# A helical minibinder against a bacterial DUF1579 protein

The starting design is a 91-residue minibinder that lays its second and third helices, and the loop between them, across strands and loops of a bacterial DUF1579 domain-containing protein.

Starting design: SVERVYRRFLDAYRRVREGVTDANKKALIDAAYDVVAASASYGRPMEKFGEQMIQIARSGADAETIRRAVDRAFDDYVRTKAGEQLRRLAE

Target: MMKSFAEALCSNEKNDRIPEAYDYFGGLIGEWAIEWNDRLDETVPRRVKGEWIFSRVLEGTAIQDLFIVPSRTERLDNPQADAEYGTTLRIYNPQTMAWDIFYGCTGSAFRLTAVKAGDEVVLTENGEGRMRYVFSEITADTFRWRKEYSDSEGHWTVVAIVTAIRKKCSSGVGYQAKRPNTQYLKPKNNR

Modelled complex:
């Protein structure tokens, strides 16, 4: 298969249409080894190794990611019934000075709106506004993320946490990944 | 408590089955968000169930499509081990 789609999709640089003050996701560009944590009330929460990959796309007017839990290598040896292979497209809209955000995977698709809240980037699902993703503590080499739902009284509950460590491409990793089976055990509804 | 969350969910679910109106869909969405919020302590099958109900109710599909989809999602969940408590409350 020729790589013409991927070459047309990807961009090396931010588009000037995104002001620096609004480049909320620029620090996330690259590849991350992640750990998904849920069942947070238990003595030993569940932990699953994954990967998260962010790239500039659409002539630098957008950022798109791949959220893969378990990671492509881990999922072969440690399959999960709730495995996820999803994408989020994040497009800056200069008319609204905001991001139009589209999440999708098999069985789940929805839109979100992002705001910068102090040092956090908060993505709230459009509509009822009762689910959100929060990127926090973003550095050159690490970040955190959490998924939250609000109850009918407005109290937010954290249902999952991700910790992320940036992968170093310059290490010359001779990684040769086998192409994964395109069939998942079961699609997920979140992320 | 989970029992209270499930009882409120059942009330909203039954109302949608009687009539797929904007008000009944909104009530189901609100109750399903309470299910999802409660699922933090009970695991992903409960979370997936609540999210599925939200997506169906919000889908923009016609009334008969929505009714059939909520019925299927409900039946599928209560037949699993994770859905046992909801099944007992529904009886």
């Amino acid at each position: 298969m020729m790589k013409s789609f991927a070459e047309a999709l990807c961009s090396n640089e931010k588009n000037d249409r995104i002001p620096e003050a609004y480049d909320y996701f620029g620090g996330l560009i690259g590849e991350w080894a992640i750990e998904w944590n849920d069942r947070l009330d238990e003595t030993v929460p569940r932990r699953v190794k994954g990967e998260w990959i962010f790239s500039r796309v659409l002539e630098g007017t957008a950022i798109q990611d791949l959220f893969i839990v378990p990671s492509r290598t881990e999922r072969l040896d440690n399959p999960q019934a709730d495995a996820e292979y999803g994408t989020t497209l994040r497009i800056y809209n200069p008319q609204t000075m905001a991001w139009d955000i589209f999440y999708g995977c098999t069985g789940s698709a929805f839109r979100l709106t992002a705001v910068k809240a102090g040092d956090e980037v908060v993505l709230t699902e459009n509509g009822e506004g009762r689910m959100r993703y929060v990127f926090s503590e973003i550095t050159a080499d690490t970040f955190r993320w959490r998924k939250e739902y609000s109850d009918s009284e407005g109290h937010w509950t954290v249902v999952a946490i991700v910790t992320a460590i940036r992968k170093k491409c310059s290490s010359g990793v001779g990684y040769q990944a086998k192409r994964p089976n395109t069939q998942y055990l079961k699609p997920k509804n979140n992320r | 408590s989970v029992e209270r969350v499930y009882r409120r969910f059942l009330d909203a679910y039954r109302r949608v089955r009687e009539g797929v109106t904007d008000a009944n869909k909104k009530a189901l969405i609100d109750a399903a968000y309470d299910v999802v919020a409660a699922s933090a302590s009970y695991g992903r099958p409960m979370e997936k169930f609540g999210e599925q109900m939200i997506q169906i109710a919000r889908s923009g599909a016609d009334a008969e499509t929505i009714r059939r989809a909520v019925d299927r999602a409900f039946d599928d969940y209560v037949r699993t081990k994770a859905g046992e408590q909801l099944r007992r409350l529904a009886e």

On helix 2, the binder's Y33 rests against target E128, R130 and Y149, while its D30 and D34 form salt bridges with target R130. On helix 3, binder E47 and E51 pair with target K147, binder R44 with target D82, and binder R58 with target E125.

All structures and outcomes here are computed predictions, with no binding measured. Each round makes one or more swaps in the baseline, the best design so far.

## Helices 2 and 3 across the target's surface

Round 1 swaps K to D at position 48, and predicted affinity stays about the same. Both side chains on helix 3 only graze target D82, which may be why reversing the charge matters so little here. The baseline keeps K48.

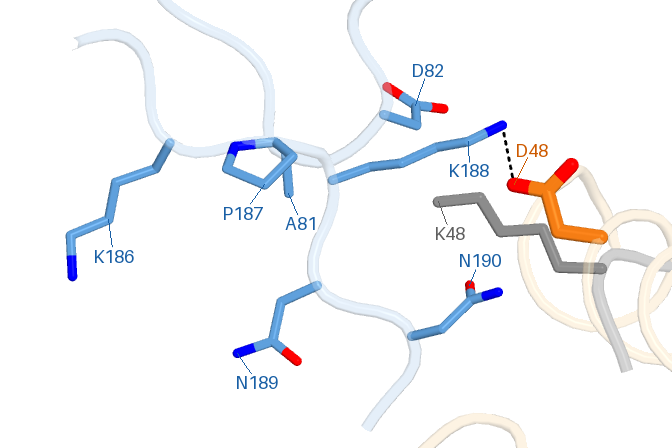
K to D at position 48 near target D82, with the old side chain gray, the new one orange and target residues blue. Dashes in these pictures mark polar contacts in a single prediction; the text follows the consensus of the predictions, so the two can differ.

Round 2 swaps A to Q at position 37, giving a variant predicted to bind much like the baseline. Alanine on helix 2 touches target D151; glutamine also reaches target Y149 and hydrogen bonds to target T157. Other contacts shift, and the loss of binder D30's salt bridge to target R130 may help offset the gains. A37 stays.

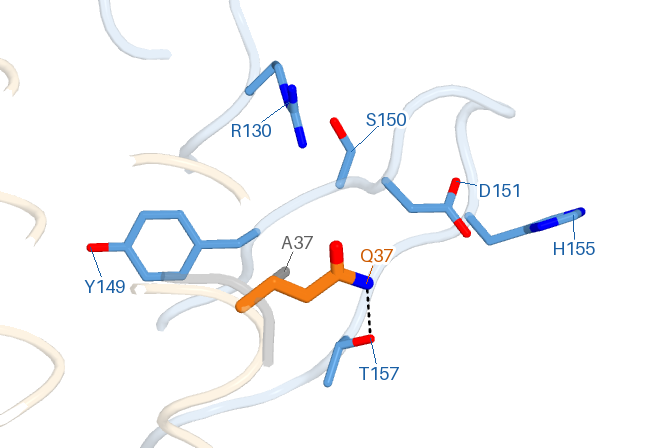
A to Q at position 37, with target Y149, D151 and T157.

In round 3, Y to K at position 33, the modelled interaction loses a great deal of strength against the baseline. Tyrosine hydrogen bonds to target E125 and lays its ring against target E128, R130 and Y149. With lysine, the binder cannot be placed reliably, so there are no new contacts to inspect. A flexible, charged chain is plausibly a poor substitute for that broad ring, and the swap is dropped.

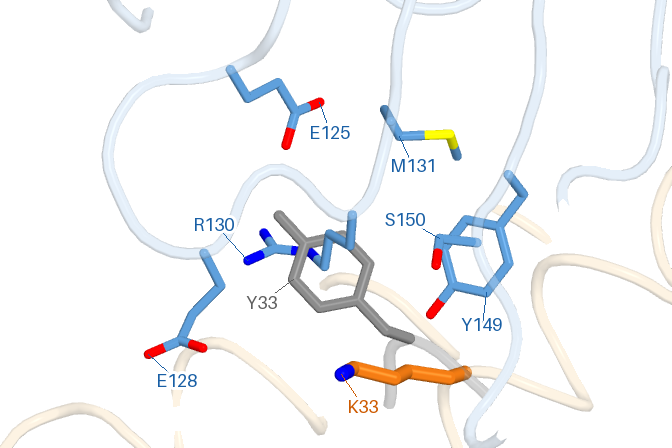
Y to K at position 33, with target E125, E128, R130 and Y149.

Round 4, V to L at position 36, yields what is predicted to be a better binder. Both residues sit against target Y149 from helix 2, and binder E47 gains a hydrogen bond to that same tyrosine. Leucine's longer nonpolar side chain may fit the ring more closely. This variant becomes the baseline.

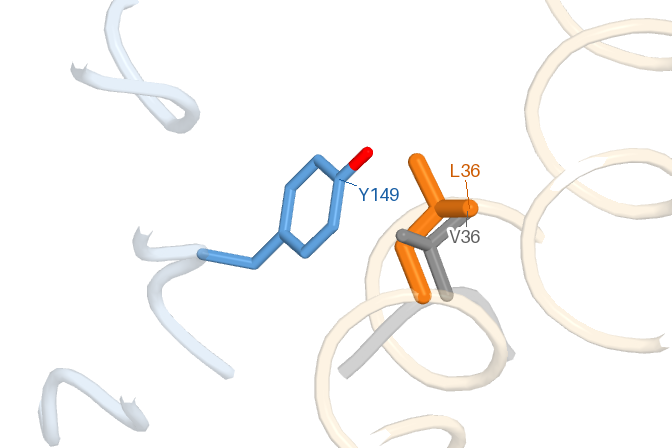
V to L at position 36, beside target Y149.

When round 5 introduces V to L at position 5 and Q to R at position 55, the predicted complex is much tighter. Position 5, on helix 1, has no lasting contact with the target in either form. On helix 3, glutamine's hydrogen bond to target S108 gives way to an arginine that lies against target F110 and forms a salt bridge with target E125. Binder Y33 switches its hydrogen bond from target E125 to E128, and binder A37 gains packing while the loop loses some contacts.

Arginine offers both a flat face for an aromatic neighbour and a positive charge for an acidic one. That makes it a plausible contributor, although this round cannot separate the swaps. Both enter the baseline.

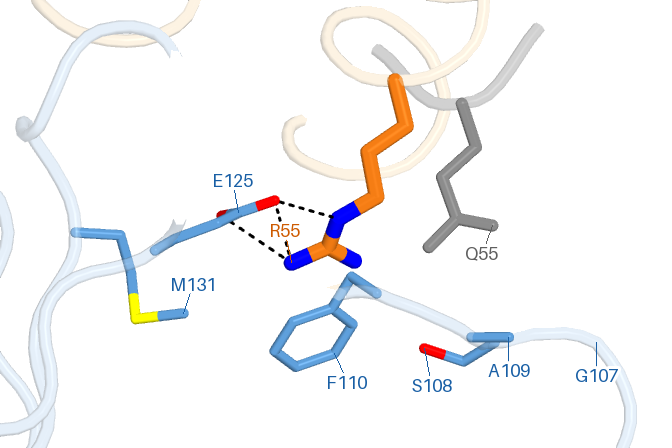
Q to R at position 55, with target S108, F110 and E125.

## Around target R130 and Y149

Round 6 sets Y to R at position 33 against the baseline, and the predicted advantage lies heavily with the baseline. Arginine leaves the tyrosine's partners for hydrogen bonds with target S150 and D151. The binder shifts, and its D30 and D34 lose their salt bridges to target R130. As with lysine, the result suggests that the ring helps seat helix 2. Y33 stays.

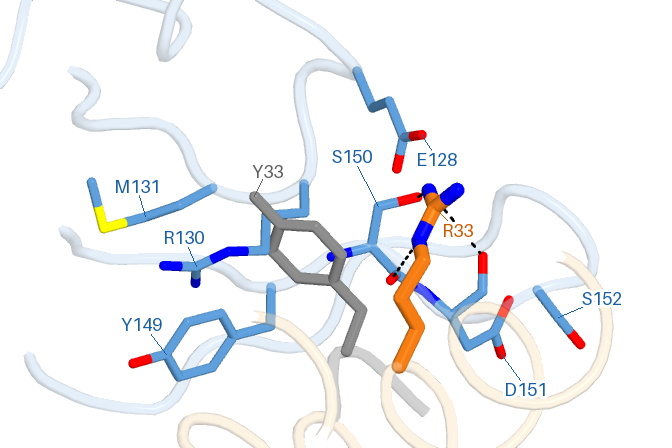
Y to R at position 33, with target R130, Y149, S150 and D151.

Round 7 combines D to G at position 34 with R to K at position 58, and predicted affinity falls sharply. Glycine gives up aspartate's salt bridge to target R130 and its hydrogen bond to the backbone of target S152; it may also loosen helix 2. In the baseline, R58 engages target E125, E128 and the N126 backbone, whereas lysine holds only E128. Either swap could be costly, and neither is kept.

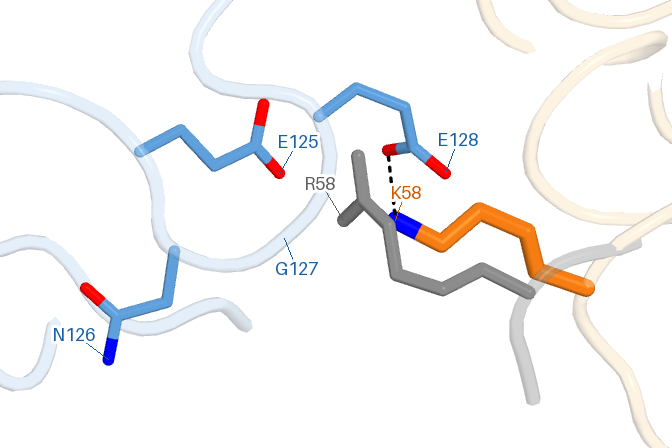
R to K at position 58, with target E125, N126 and E128.

Round 8 swaps E to L at position 51, making a far weaker predicted binder than the baseline. Leucine still touches target Y149, but cannot reproduce glutamate's hydrogen bond to it or the salt bridge to target K147. Binder K48 also loses a salt bridge that it makes with target E84 in the baseline. Packing alone seems insufficient at this polar site, so E51 remains.

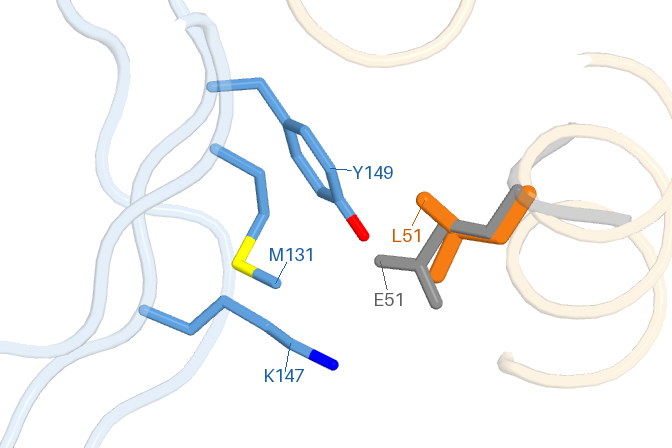
E to L at position 51, with target K147 and Y149.

In round 9, with Y to F at position 33 and R to Y at position 55, the modelled interaction loses strength. Phenylalanine preserves the ring's packing but lacks the hydroxyl that bonds to target E128. The new Y55 touches target A109, giving up arginine's contacts with target F110 and E125. Each swap removes a polar contact, so the cost cannot be assigned to one. The baseline stands.

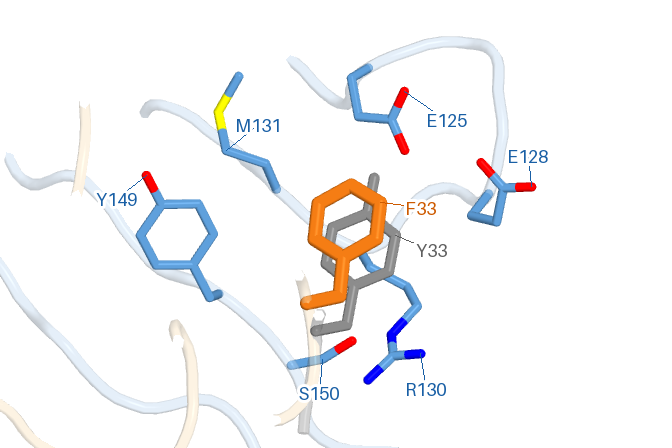
Y to F at position 33, with target E128, R130 and Y149.

Round 10, D to E at position 34, yields what is expected to be a much worse binder. Glutamate retains the bonds to target R130 and the S152 backbone and even adds contact with that serine, while binder A37 loses touch with target S150. These contacts do not explain so large a drop, though the extra length may be awkward to accommodate. D34 is retained.

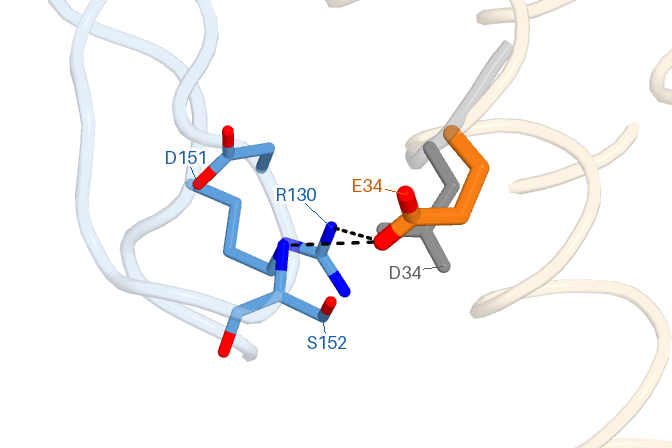
D to E at position 34, with target R130 and S152.

## The connecting loop and the start of helix 3

When round 11 introduces E to L at position 47, the predicted complex is about as tight as before. Glutamate's salt bridge to target K147 and contact with target Y149 give way to nonpolar packing against target V159. The binder's loop also gains backbone hydrogen bonds with target R39 and D41. The exchange appears roughly even, unlike the same swap at position 51, and the baseline keeps E47.

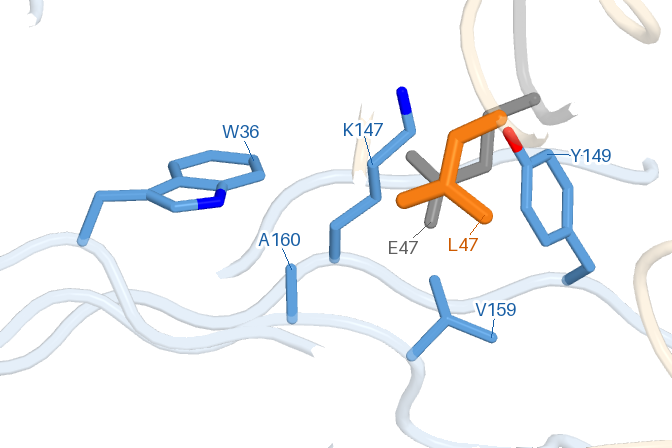
E to L at position 47, with target K147, Y149 and V159.

Round 12 compares G to K at position 43 with the baseline, and predicted binding favors the baseline. The loop glycine only brushes target D38 and R39. Lysine presses against that arginine, bringing positive charges together, and their repulsion probably outweighs the added packing. G43 stays.

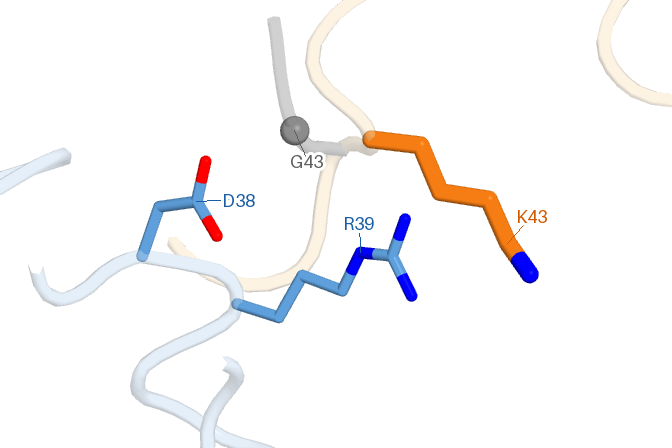
G to K at position 43, with target D38 and R39.

## On and off the helical binding face

Round 13 pairs D to L at position 34 with A to E at position 37, and predicted affinity drops steeply. No dependable bound arrangement emerges. Leucine cannot supply aspartate's bonds to target R130 and S152, while glutamate would put a negative charge where alanine nestles against target Y149, S150 and the acidic D151. Either could be responsible, and both swaps are discarded.

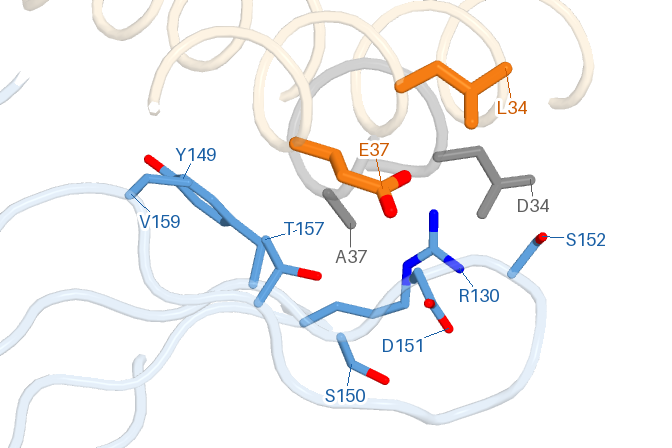
D to L at position 34 and A to E at position 37, with target R130, Y149, D151 and S152.

Round 14 swaps L to V at position 36 and R to Q at position 55, producing a much weaker predicted binder than the baseline. Valine still meets target Y149, but glutamine merely skims target S108, A109 and F110, with no salt bridge to target E125. Since this variant differs from the start only by L5, that leucine alone appears unable to sustain the earlier gains. L36 and R55 remain.

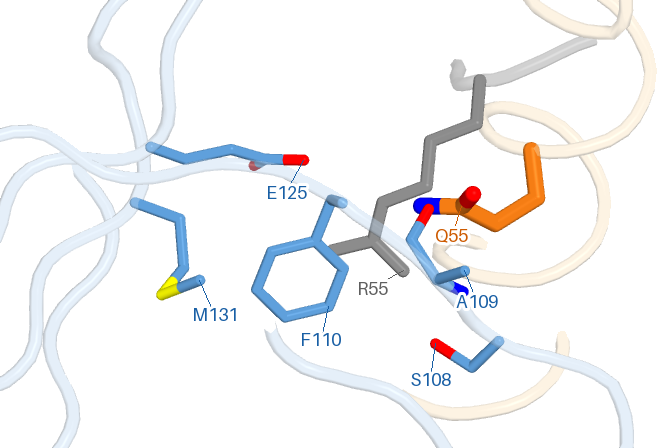
R to Q at position 55, with target S108, F110 and E125.

In round 15, with K to V at position 25 and M to A at position 53, the modelled interaction weakens greatly. Neither position, on helices 2 and 3 respectively, makes sustained contact with the target before or after. Yet binder Y33 loses its hydrogen bond to target E128, and binder K48 its salt bridge to target E84. An indirect effect on helix stability or packing is possible, but the cause is unclear. Neither swap is kept.

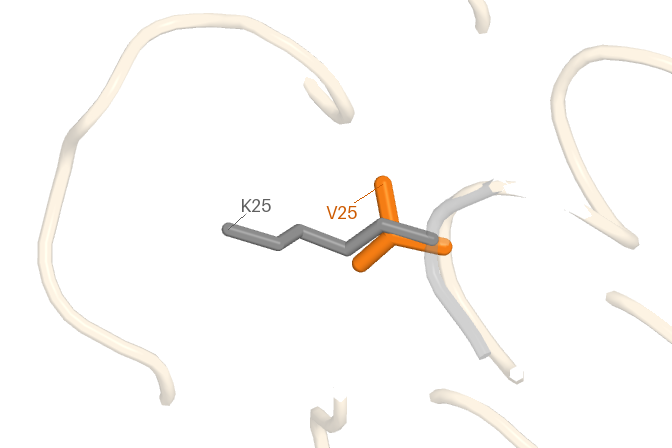
K to V at position 25, with no target residue near enough to draw.

## The interface as a whole

The best design is the one from round 5, which carries L5, L36 and R55. Its interface is modelled with confidence, and it is predicted to bind far better than the start.

Final design: SVERLYRRFLDAYRRVREGVTDANKKALIDAAYDVLAASASYGRPMEKFGEQMIRIARSGADAETIRRAVDRAFDDYVRTKAGEQLRRLAE

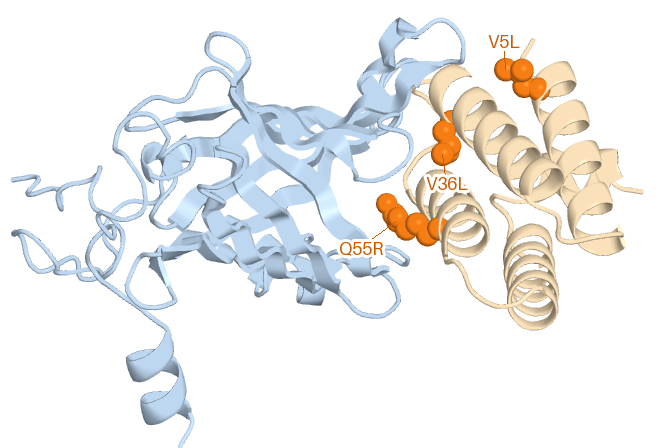
The final complex, with the target pale blue, the binder pale orange and side chains that differ from the start as orange spheres.

On binder helix 2, the predictions favor a tyrosine at position 33 against target E128, R130 and Y149, a short aspartate at 34 beside target R130, and leucine over valine at 36 against target Y149. A small alanine suffices at 37. On helix 3, they favor complementary charges, most clearly glutamate at 51 for target K147 and Y149. Arginines at 55 and 58, facing target E125, also belong to the favored design, though they are tested only in paired swaps. Positions 47 and 48 tolerate the replacements tried.

The predictions argue against a basic side chain in place of the ring at 33, a longer acid at 34, leucine at 51, and a positive charge at 43 beside target R39. They also suggest caution in removing the acid at 34 or changing positions 25 and 53 together, since even residues that make no lasting target contact may support those that do.